# A nanobody against an MmcQ/YjbR family protein

The target was an MmcQ/YjbR family DNA-binding protein from Pantoea, or possibly one domain of it.

Target sequence: MTKTVTAILPGDVVQVINVDDKDDQANFRGDNGAVLSLPIVPYDVDGQQHHISIYSDDIPDERIKEAIRTGR

The binder was a 116-residue nanobody (VHH).

Starting sequence: QVQLQESGGGLVQAGGSLRLSCVASGRTISNDLMVWFRQAPGKERKFVAAIQVGGTLYAESVKGRFTISRDNAKNTVHLQMNSLKPEDTAVYYCHSVDFRSRRSYWGKGTQVTVSS

Here is the predicted structure of the unmutated complex.
Amino acid sequence: MTKTVTAILPGDVVQVINVDDKDDQANFRGDNGAVLSLPIVPYDVDGQQHHISIYSDDIPDERIKEAIRTGR
Amino acid sequence: QVQLQESGGGLVQAGGSLRLSCVASGRTISNDLMVWFRQAPGKERKFVAAIQVGGTLYAESVKGRFTISRDNAKNTVHLQMNSLKPEDTAVYYCHSVDFRSRRSYWGKGTQVTVSS
């Protein structure tokens, strides 16, 4: 029981990960074992629900859609 | 009204050090994702370092030279920059992001100039 999450991290780094369906946060490894946590939220693209974890509301909607479609 | 104010920039010789500060007012940043970006003339804004509760992330070009830290008592984030290179010359911007809403804010920037 997993869900696919598209994440956008600082530096325009896109990651596509699978997490437990009940998770509401995604964790990302930093340097020396440090962890960054970002909320997982639903995101609609053309009537299909996706899951995203983006670091800032300053990311344009078009960039989010591109990241979902391409994984980049 | 939320404001971020960067300080600590200036002119320094290659190999030198600077410490940047970003002081926030209008919100408490202790649980925010805090990010430093930099923008060199004619270039796009680039990620430098980020900090969230106990976690840090660095751009590869600054690892081992720069350290991001947070002083929650002063509602301030710091960037300690050591072993500075001319390539580090840029305007440095502080960016804060509310963990829950992901609403974000930018400072106005502070100039760092590293002479060779």

Numbering runs sequentially along each chain, not by an antibody scheme. The site on the target combined strand residues, including A34 to P39, with loops around P10, D31 and Y55 to D58. Each mutant was compared with the parent sequence, meaning the best design so far. All structures and effects came from a prediction model, not from measurement, and real binding may differ.

## 1. G54F and F99L

Binder G54, in CDR2, only grazed target A34, while F99, in CDR3, rested against target S37. Together the mutations were predicted to be beneficial, and the mutant became the parent sequence.

L99 packed against target L38 and P39, a nonpolar patch that plausibly suited leucine. The backbone of F54 hydrogen-bonded to target N32, and binder T56 gained packing and hydrogen bonds there too. Replacing flexible glycine may have steadied CDR2, but neither mutation could be credited alone.

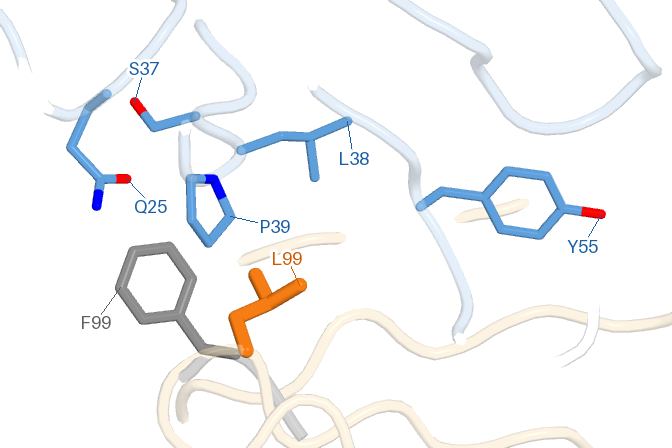
F99L near target S37, L38 and P39, with the old side chain gray, the new one orange and target residues blue. Only one of the repeated predictions is pictured each time, with dashes for its possible hydrogen bonds; the text follows the consensus of the predictions, so the two can differ.

## 2. T56N and L57V

In CDR2, T56 hydrogen-bonded to target D31 and N32 and packed against N32, while L57 lay against target P10 and L36. The pair was predicted to be strongly deleterious and was discarded.

No reliable complex emerged. Valine is shorter than leucine and may have fallen short of the nonpolar surface, although T56N could also have contributed.

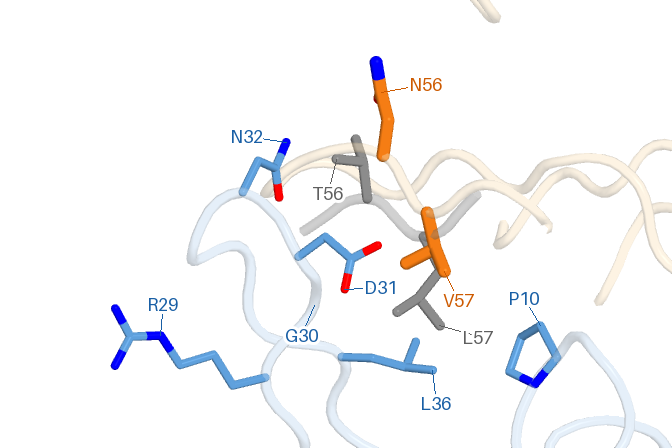
T56N and L57V near target P10, D31, N32 and L36.

## 3. L57N

Here binder L57, which contacted target P10 and L36, was changed alone. The prediction was that this would be highly deleterious, so leucine stayed.

The model could not place the nanobody with confidence. Asparagine is close to leucine in size, but its polar amide was probably a poor partner for two hydrophobic residues.

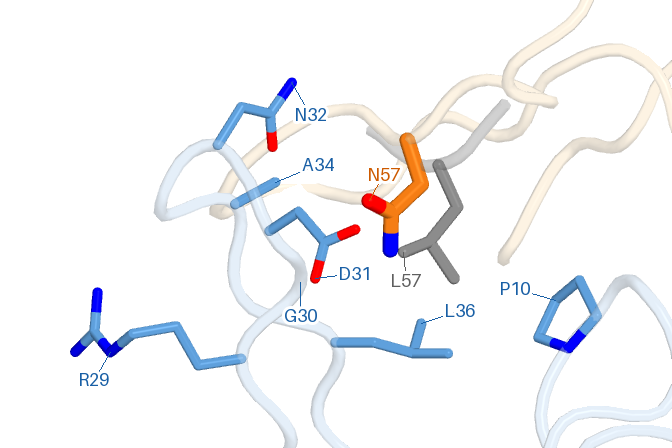
L57N beside target P10, G30 and L36.

## 4. Q52N

Binder Q52, in CDR2, packed against target L36 and hydrogen-bonded to the backbone of target S37. Shortening it was predicted to be severely deleterious, and the parent sequence stood.

The binding pose became uncertain. Asparagine keeps the amide but has one methylene fewer, so it may have been unable to reach the strand.

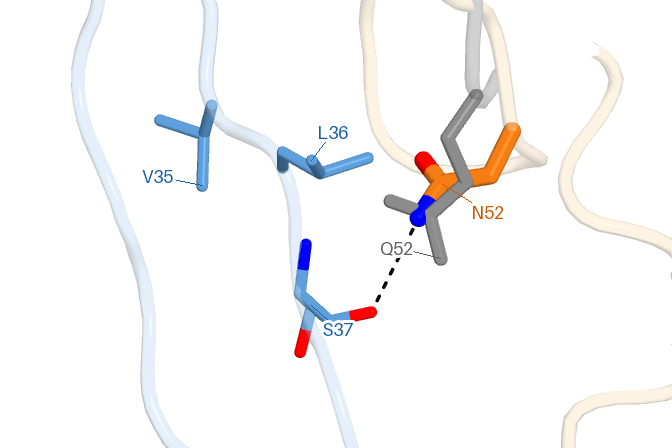
Q52N beside target V35, L36 and S37.

## 5. Y58K

Y58, in CDR2, leaned on target D31 and hydrogen-bonded to it through its own backbone. Lysine was predicted to be very deleterious and was not kept.

A positive charge near aspartate might look attractive, yet no convincing pose was found. Lysine retains the backbone groups, which suggested that the ring mattered, through packing or by supporting the loop.

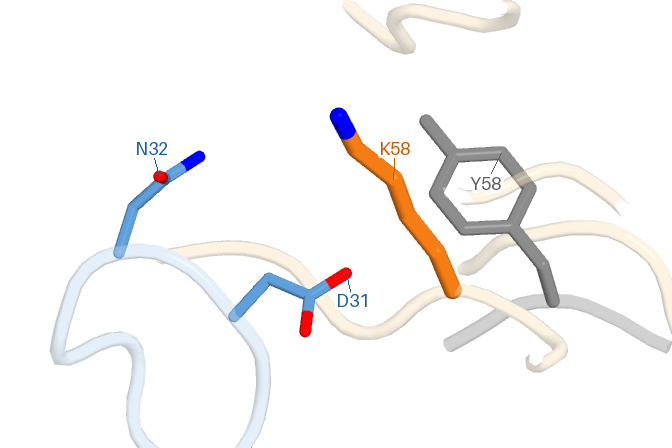
Y58K near target D31 and N32.

## 6. F54L

Binder F54 made a backbone hydrogen bond to target N32. The change to leucine was predicted to be neutral, and the parent sequence was retained.

L54 made the same bond, so the ring appeared dispensable. Elsewhere, binder R102 gained packing on target S56 and binder S104 a hydrogen bond to target D58, without evident benefit.

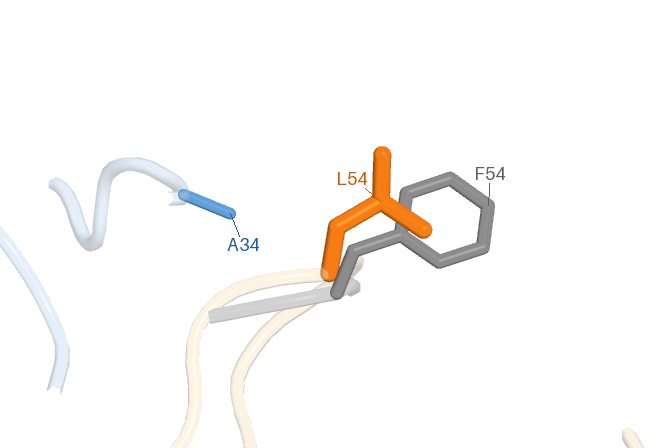
F54L near target A34.

## 7. L57Y and R103I

Binder L57 sat against target P10 and L36, whereas R103, in CDR3, hardly reached target D57. A strongly deleterious effect was predicted, and both mutations were dropped.

The model settled on no dependable arrangement. Tyrosine may have been too bulky for leucine's place, but removing a positive charge near an acidic loop could also have hurt.

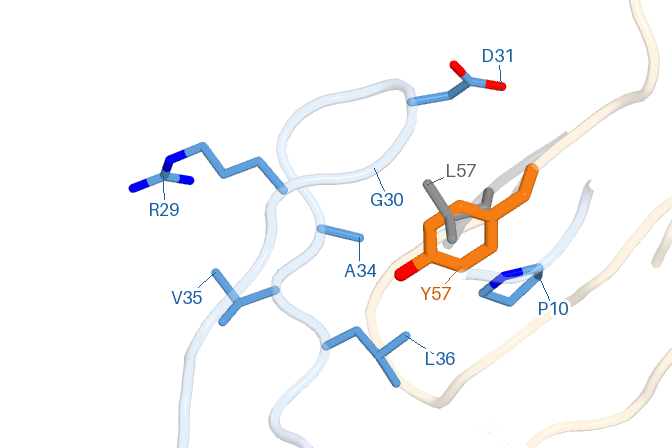
L57Y near target P10, R29, G30 and L36.

## 8. T56H

Binder T56 shared a backbone-to-backbone hydrogen bond with target D31, and held target N32 through its backbone, its hydroxyl and packing. Histidine was predicted to be neutral and was not adopted.

H56 kept both backbone bonds and the packing, losing the side-chain bond, so the hydroxyl seemed unnecessary. Other packing was reshuffled: binder L33, for example, moved from target Y55 to L38.

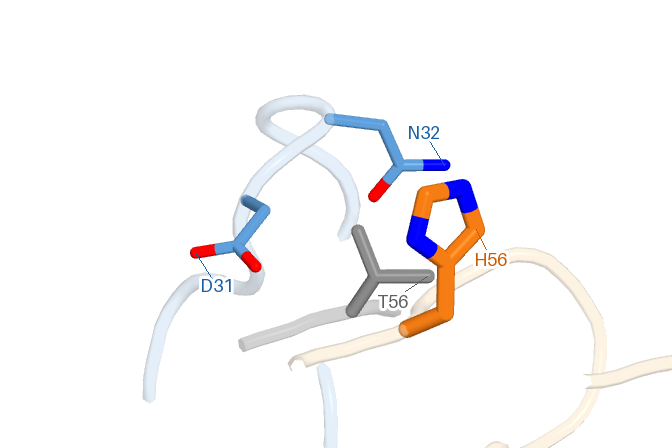
T56H beside target D31 and N32.

## 9. L57F

This mutation placed an aromatic ring at binder L57, against target P10 and L36. It was predicted to be highly deleterious, leaving the parent sequence unchanged.

F57 touched target G30 and L36 but not P10. Binder F54 lost its backbone bond to target N32, and T56 lost its bond to D31 and its packing on N32. The ring probably displaced CDR2, suggesting that shape mattered as well as hydrophobicity.

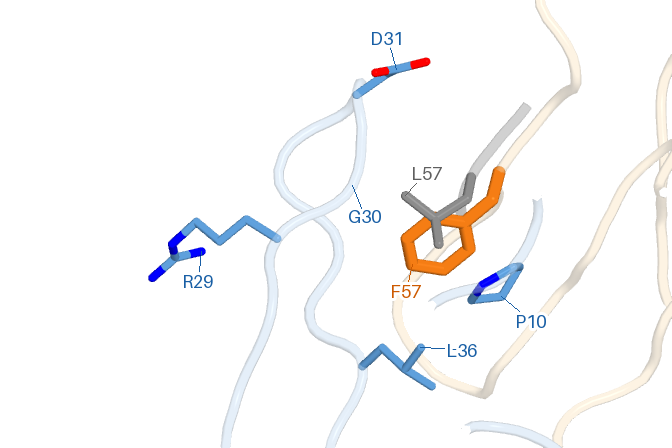
L57F among target P10, G30, D31 and L36.

## 10. F54W

Binder F54, whose backbone bonded to target N32, was enlarged to tryptophan. The model predicted a severely deleterious effect, and phenylalanine remained.

No trustworthy pose was obtained. Since leucine had been tolerated, the larger indole may have exceeded the available room, though the contacts did not establish this.

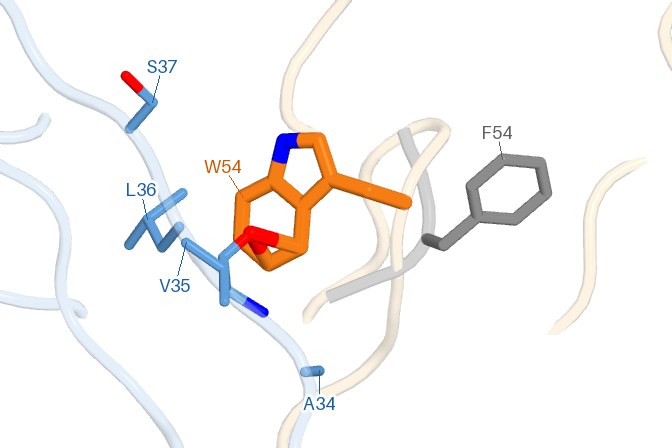
F54W near target A34, V35, L36 and S37.

## 11. G55A

G55, in CDR2, lightly brushed target N32, A34, V35 and L36. Adding a methyl group was predicted to be beneficial, and this mutant became the parent sequence.

A55 packed against target A34 and L36. It likely supplied hydrophobic contact that glycine could not, and may have stiffened the loop. The gain came even though binder T56 lost its packing and side-chain bond with target N32.

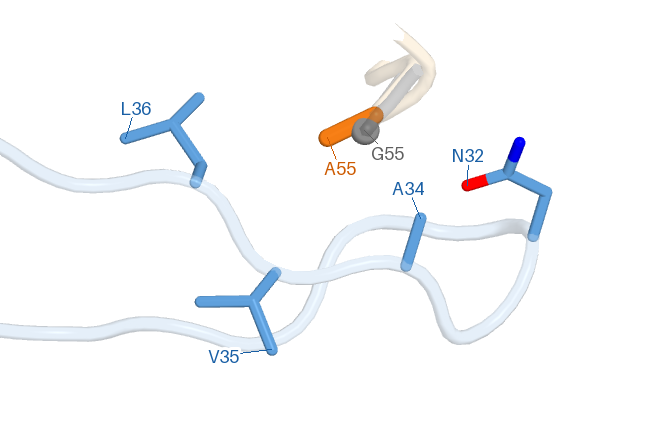
G55A beside target A34, V35 and L36.

## 12. T56S and L57Y

Binder T56 now made backbone bonds to target D31 and N32, and L57 contacted target P10, G30 and L36. The double mutant was predicted to be strongly deleterious and was set aside.

S56 preserved both bonds. Y57 left P10, packed on target R29, G30 and L36, and hydrogen-bonded to the R29 backbone. Meanwhile, binder Q52 lost its bond to target S37, and L99 its contact with target P39. Given the L57F result, the ring was the likelier cause.

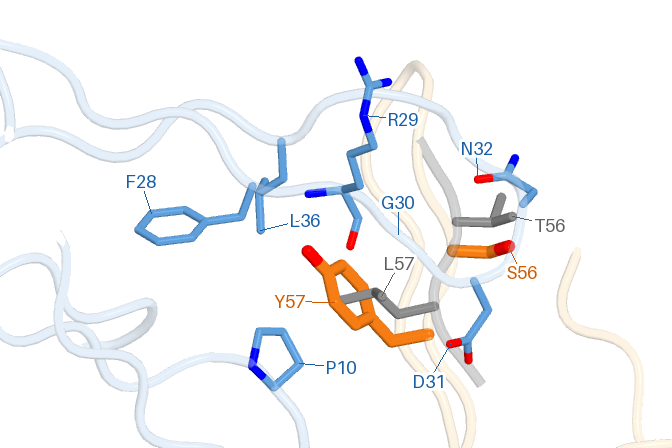
T56S and L57Y near target P10, R29, D31 and L36.

## 13. Q52T and V97A

Binder Q52 engaged target L36 and the S37 backbone, while V97, in CDR3, packed against target Y55 and S56. These mutations were predicted to be very deleterious, and neither was carried forward.

The nanobody's placement was unreliable. Threonine, like asparagine, may have been too short to replace glutamine, but the effect of V97A could not be separated.

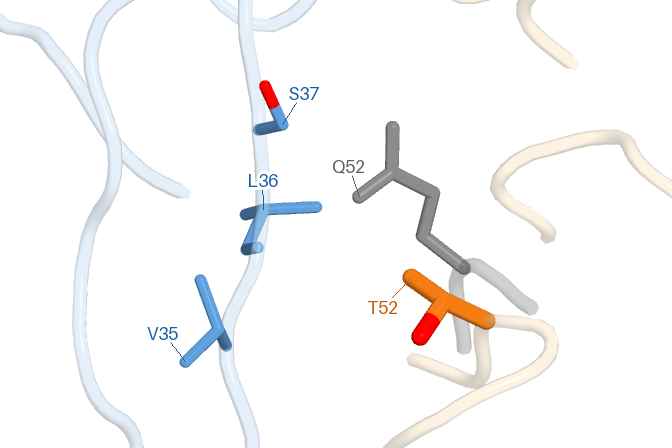
Q52T beside target V35, L36 and S37.

## 14. F54V

Valine replaced binder F54, whose backbone bonded to target N32. The predicted effect was neutral, so the parent sequence stayed.

V54 retained the bond. Phenylalanine, leucine and valine thus seemed interchangeable, as fitted a backbone contact, with only tryptophan apparently too large.

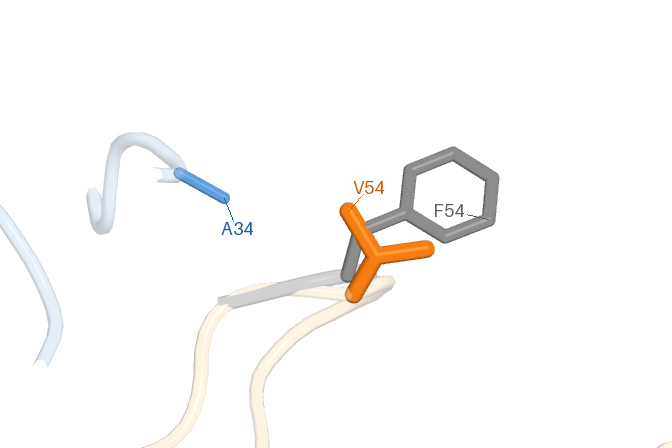
F54V near target A34.

## 15. V97S

Binder V97, lying against target Y55 and S56, was changed to a small polar residue. Serine was predicted to be beneficial, making this mutant the parent sequence.

S97 hydrogen-bonded to the backbone of target Y55, and binder L99 gained packing on that tyrosine, while binder S104 lost its bond to target S56. The hydroxyl probably satisfied a backbone group that valine could not, and its smaller size may have made room for L99.

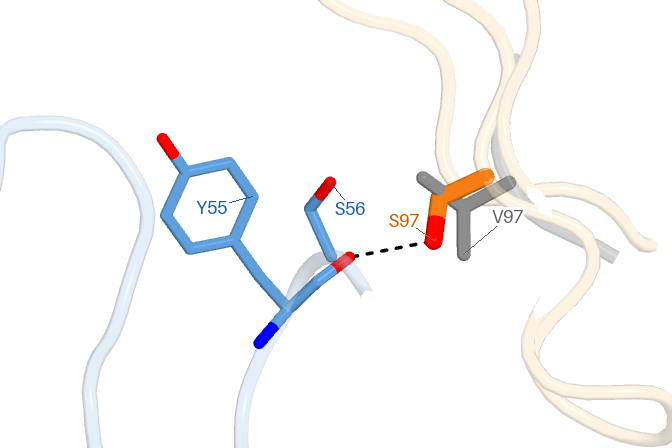
V97S beside target Y55 and S56.

## 16. L33I and A55F

L33, in CDR1, touched target P10 and Y55, and binder A55 covered target A34, V35 and L36. In combination, the mutations were predicted to be neutral and were not retained.

I33 exchanged P10 for target L36, while F55 extended its packing to target R29 and G30. However, binder Q52 lost its bond to target S37, and binder F37 its packing on target Y55. Gains and losses may have cancelled.

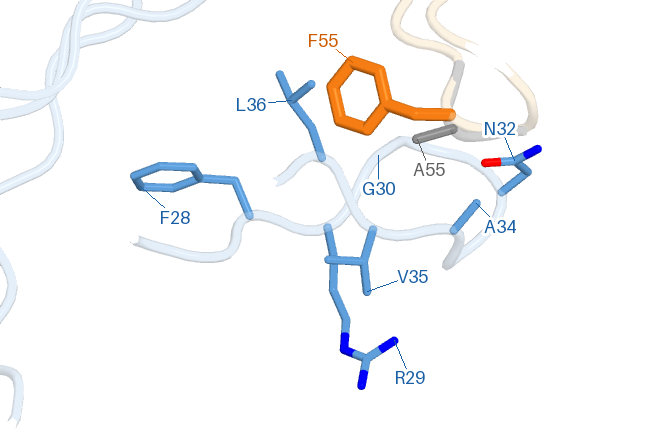
A55F near target R29, G30, A34, V35 and L36.

## 17. R100K

R100, in CDR3, had no persistent contact with the target. Its replacement was predicted to be neutral, and arginine stayed.

K100 also made no lasting contact, as was reasonable for a charge-preserving swap outside the interface.

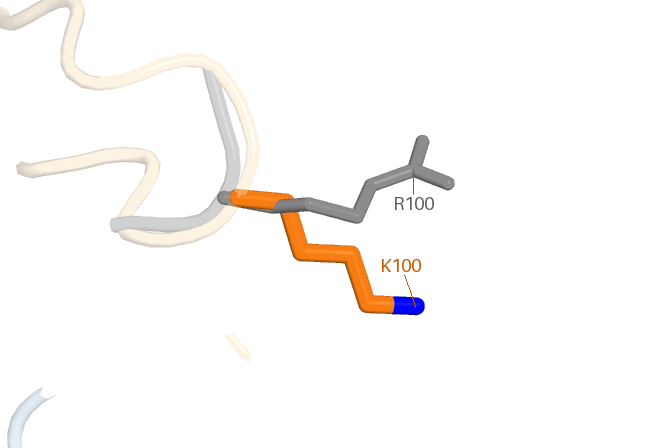
R100K, with no target residue close enough to be drawn.

## What the target favored

The best design carried G54F, G55A, V97S and F99L. It was predicted to be far better than the start, with a confidently modelled interface.

Final sequence: QVQLQESGGGLVQAGGSLRLSCVASGRTISNDLMVWFRQAPGKERKFVAAIQVFATLYAESVKGRFTISRDNAKNTVHLQMNSLKPEDTAVYYCHSSDLRSRRSYWGKGTQVTVSS

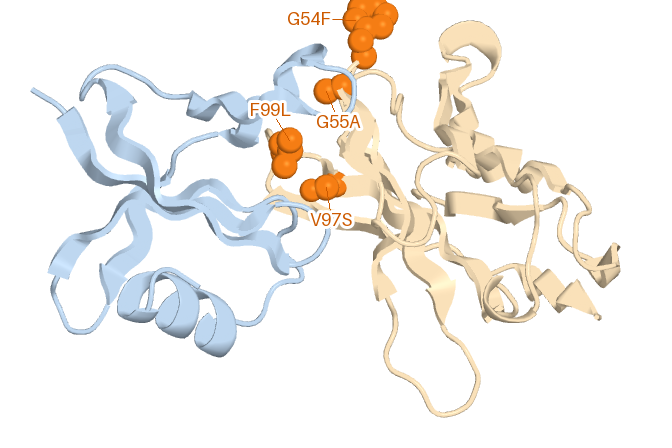
The final complex, with the target pale blue, the binder pale orange and the side chains that differ from the start as orange spheres.

In CDR2, the predictions favored glutamine at 52 to reach the target S37 backbone, leucine at 57 against target P10, and tyrosine at 58 beside target D31. Alanine at 55 was enough to cover the target's A34 to L36 strand. Binder positions 54 and 56 bonded to the target's D31–N32 loop through their backbones and allowed some variety: phenylalanine, leucine or valine at 54, and threonine or histidine at 56.

In CDR3, they favored a small hydrogen-bonding residue at 97, facing the target Y55 backbone. Leucine at 99 fitted against target L38, P39 and Y55, although it was never tested alone.

Binder L33, V35, F37, F47 and A50 supplied nonpolar packing around target P10 and Y55. Binder K63 formed a salt bridge with target D31, and H95, S104 and W106 hydrogen-bonded to target S56, D57 and D58 respectively. Of these, only L33 was varied.

The predictions argued against shortening binder Q52, putting a polar or aromatic residue at 57, lysine at 58 or tryptophan at 54. They favored close-fitting side chains that preserved the backbone hydrogen bonds of CDR2.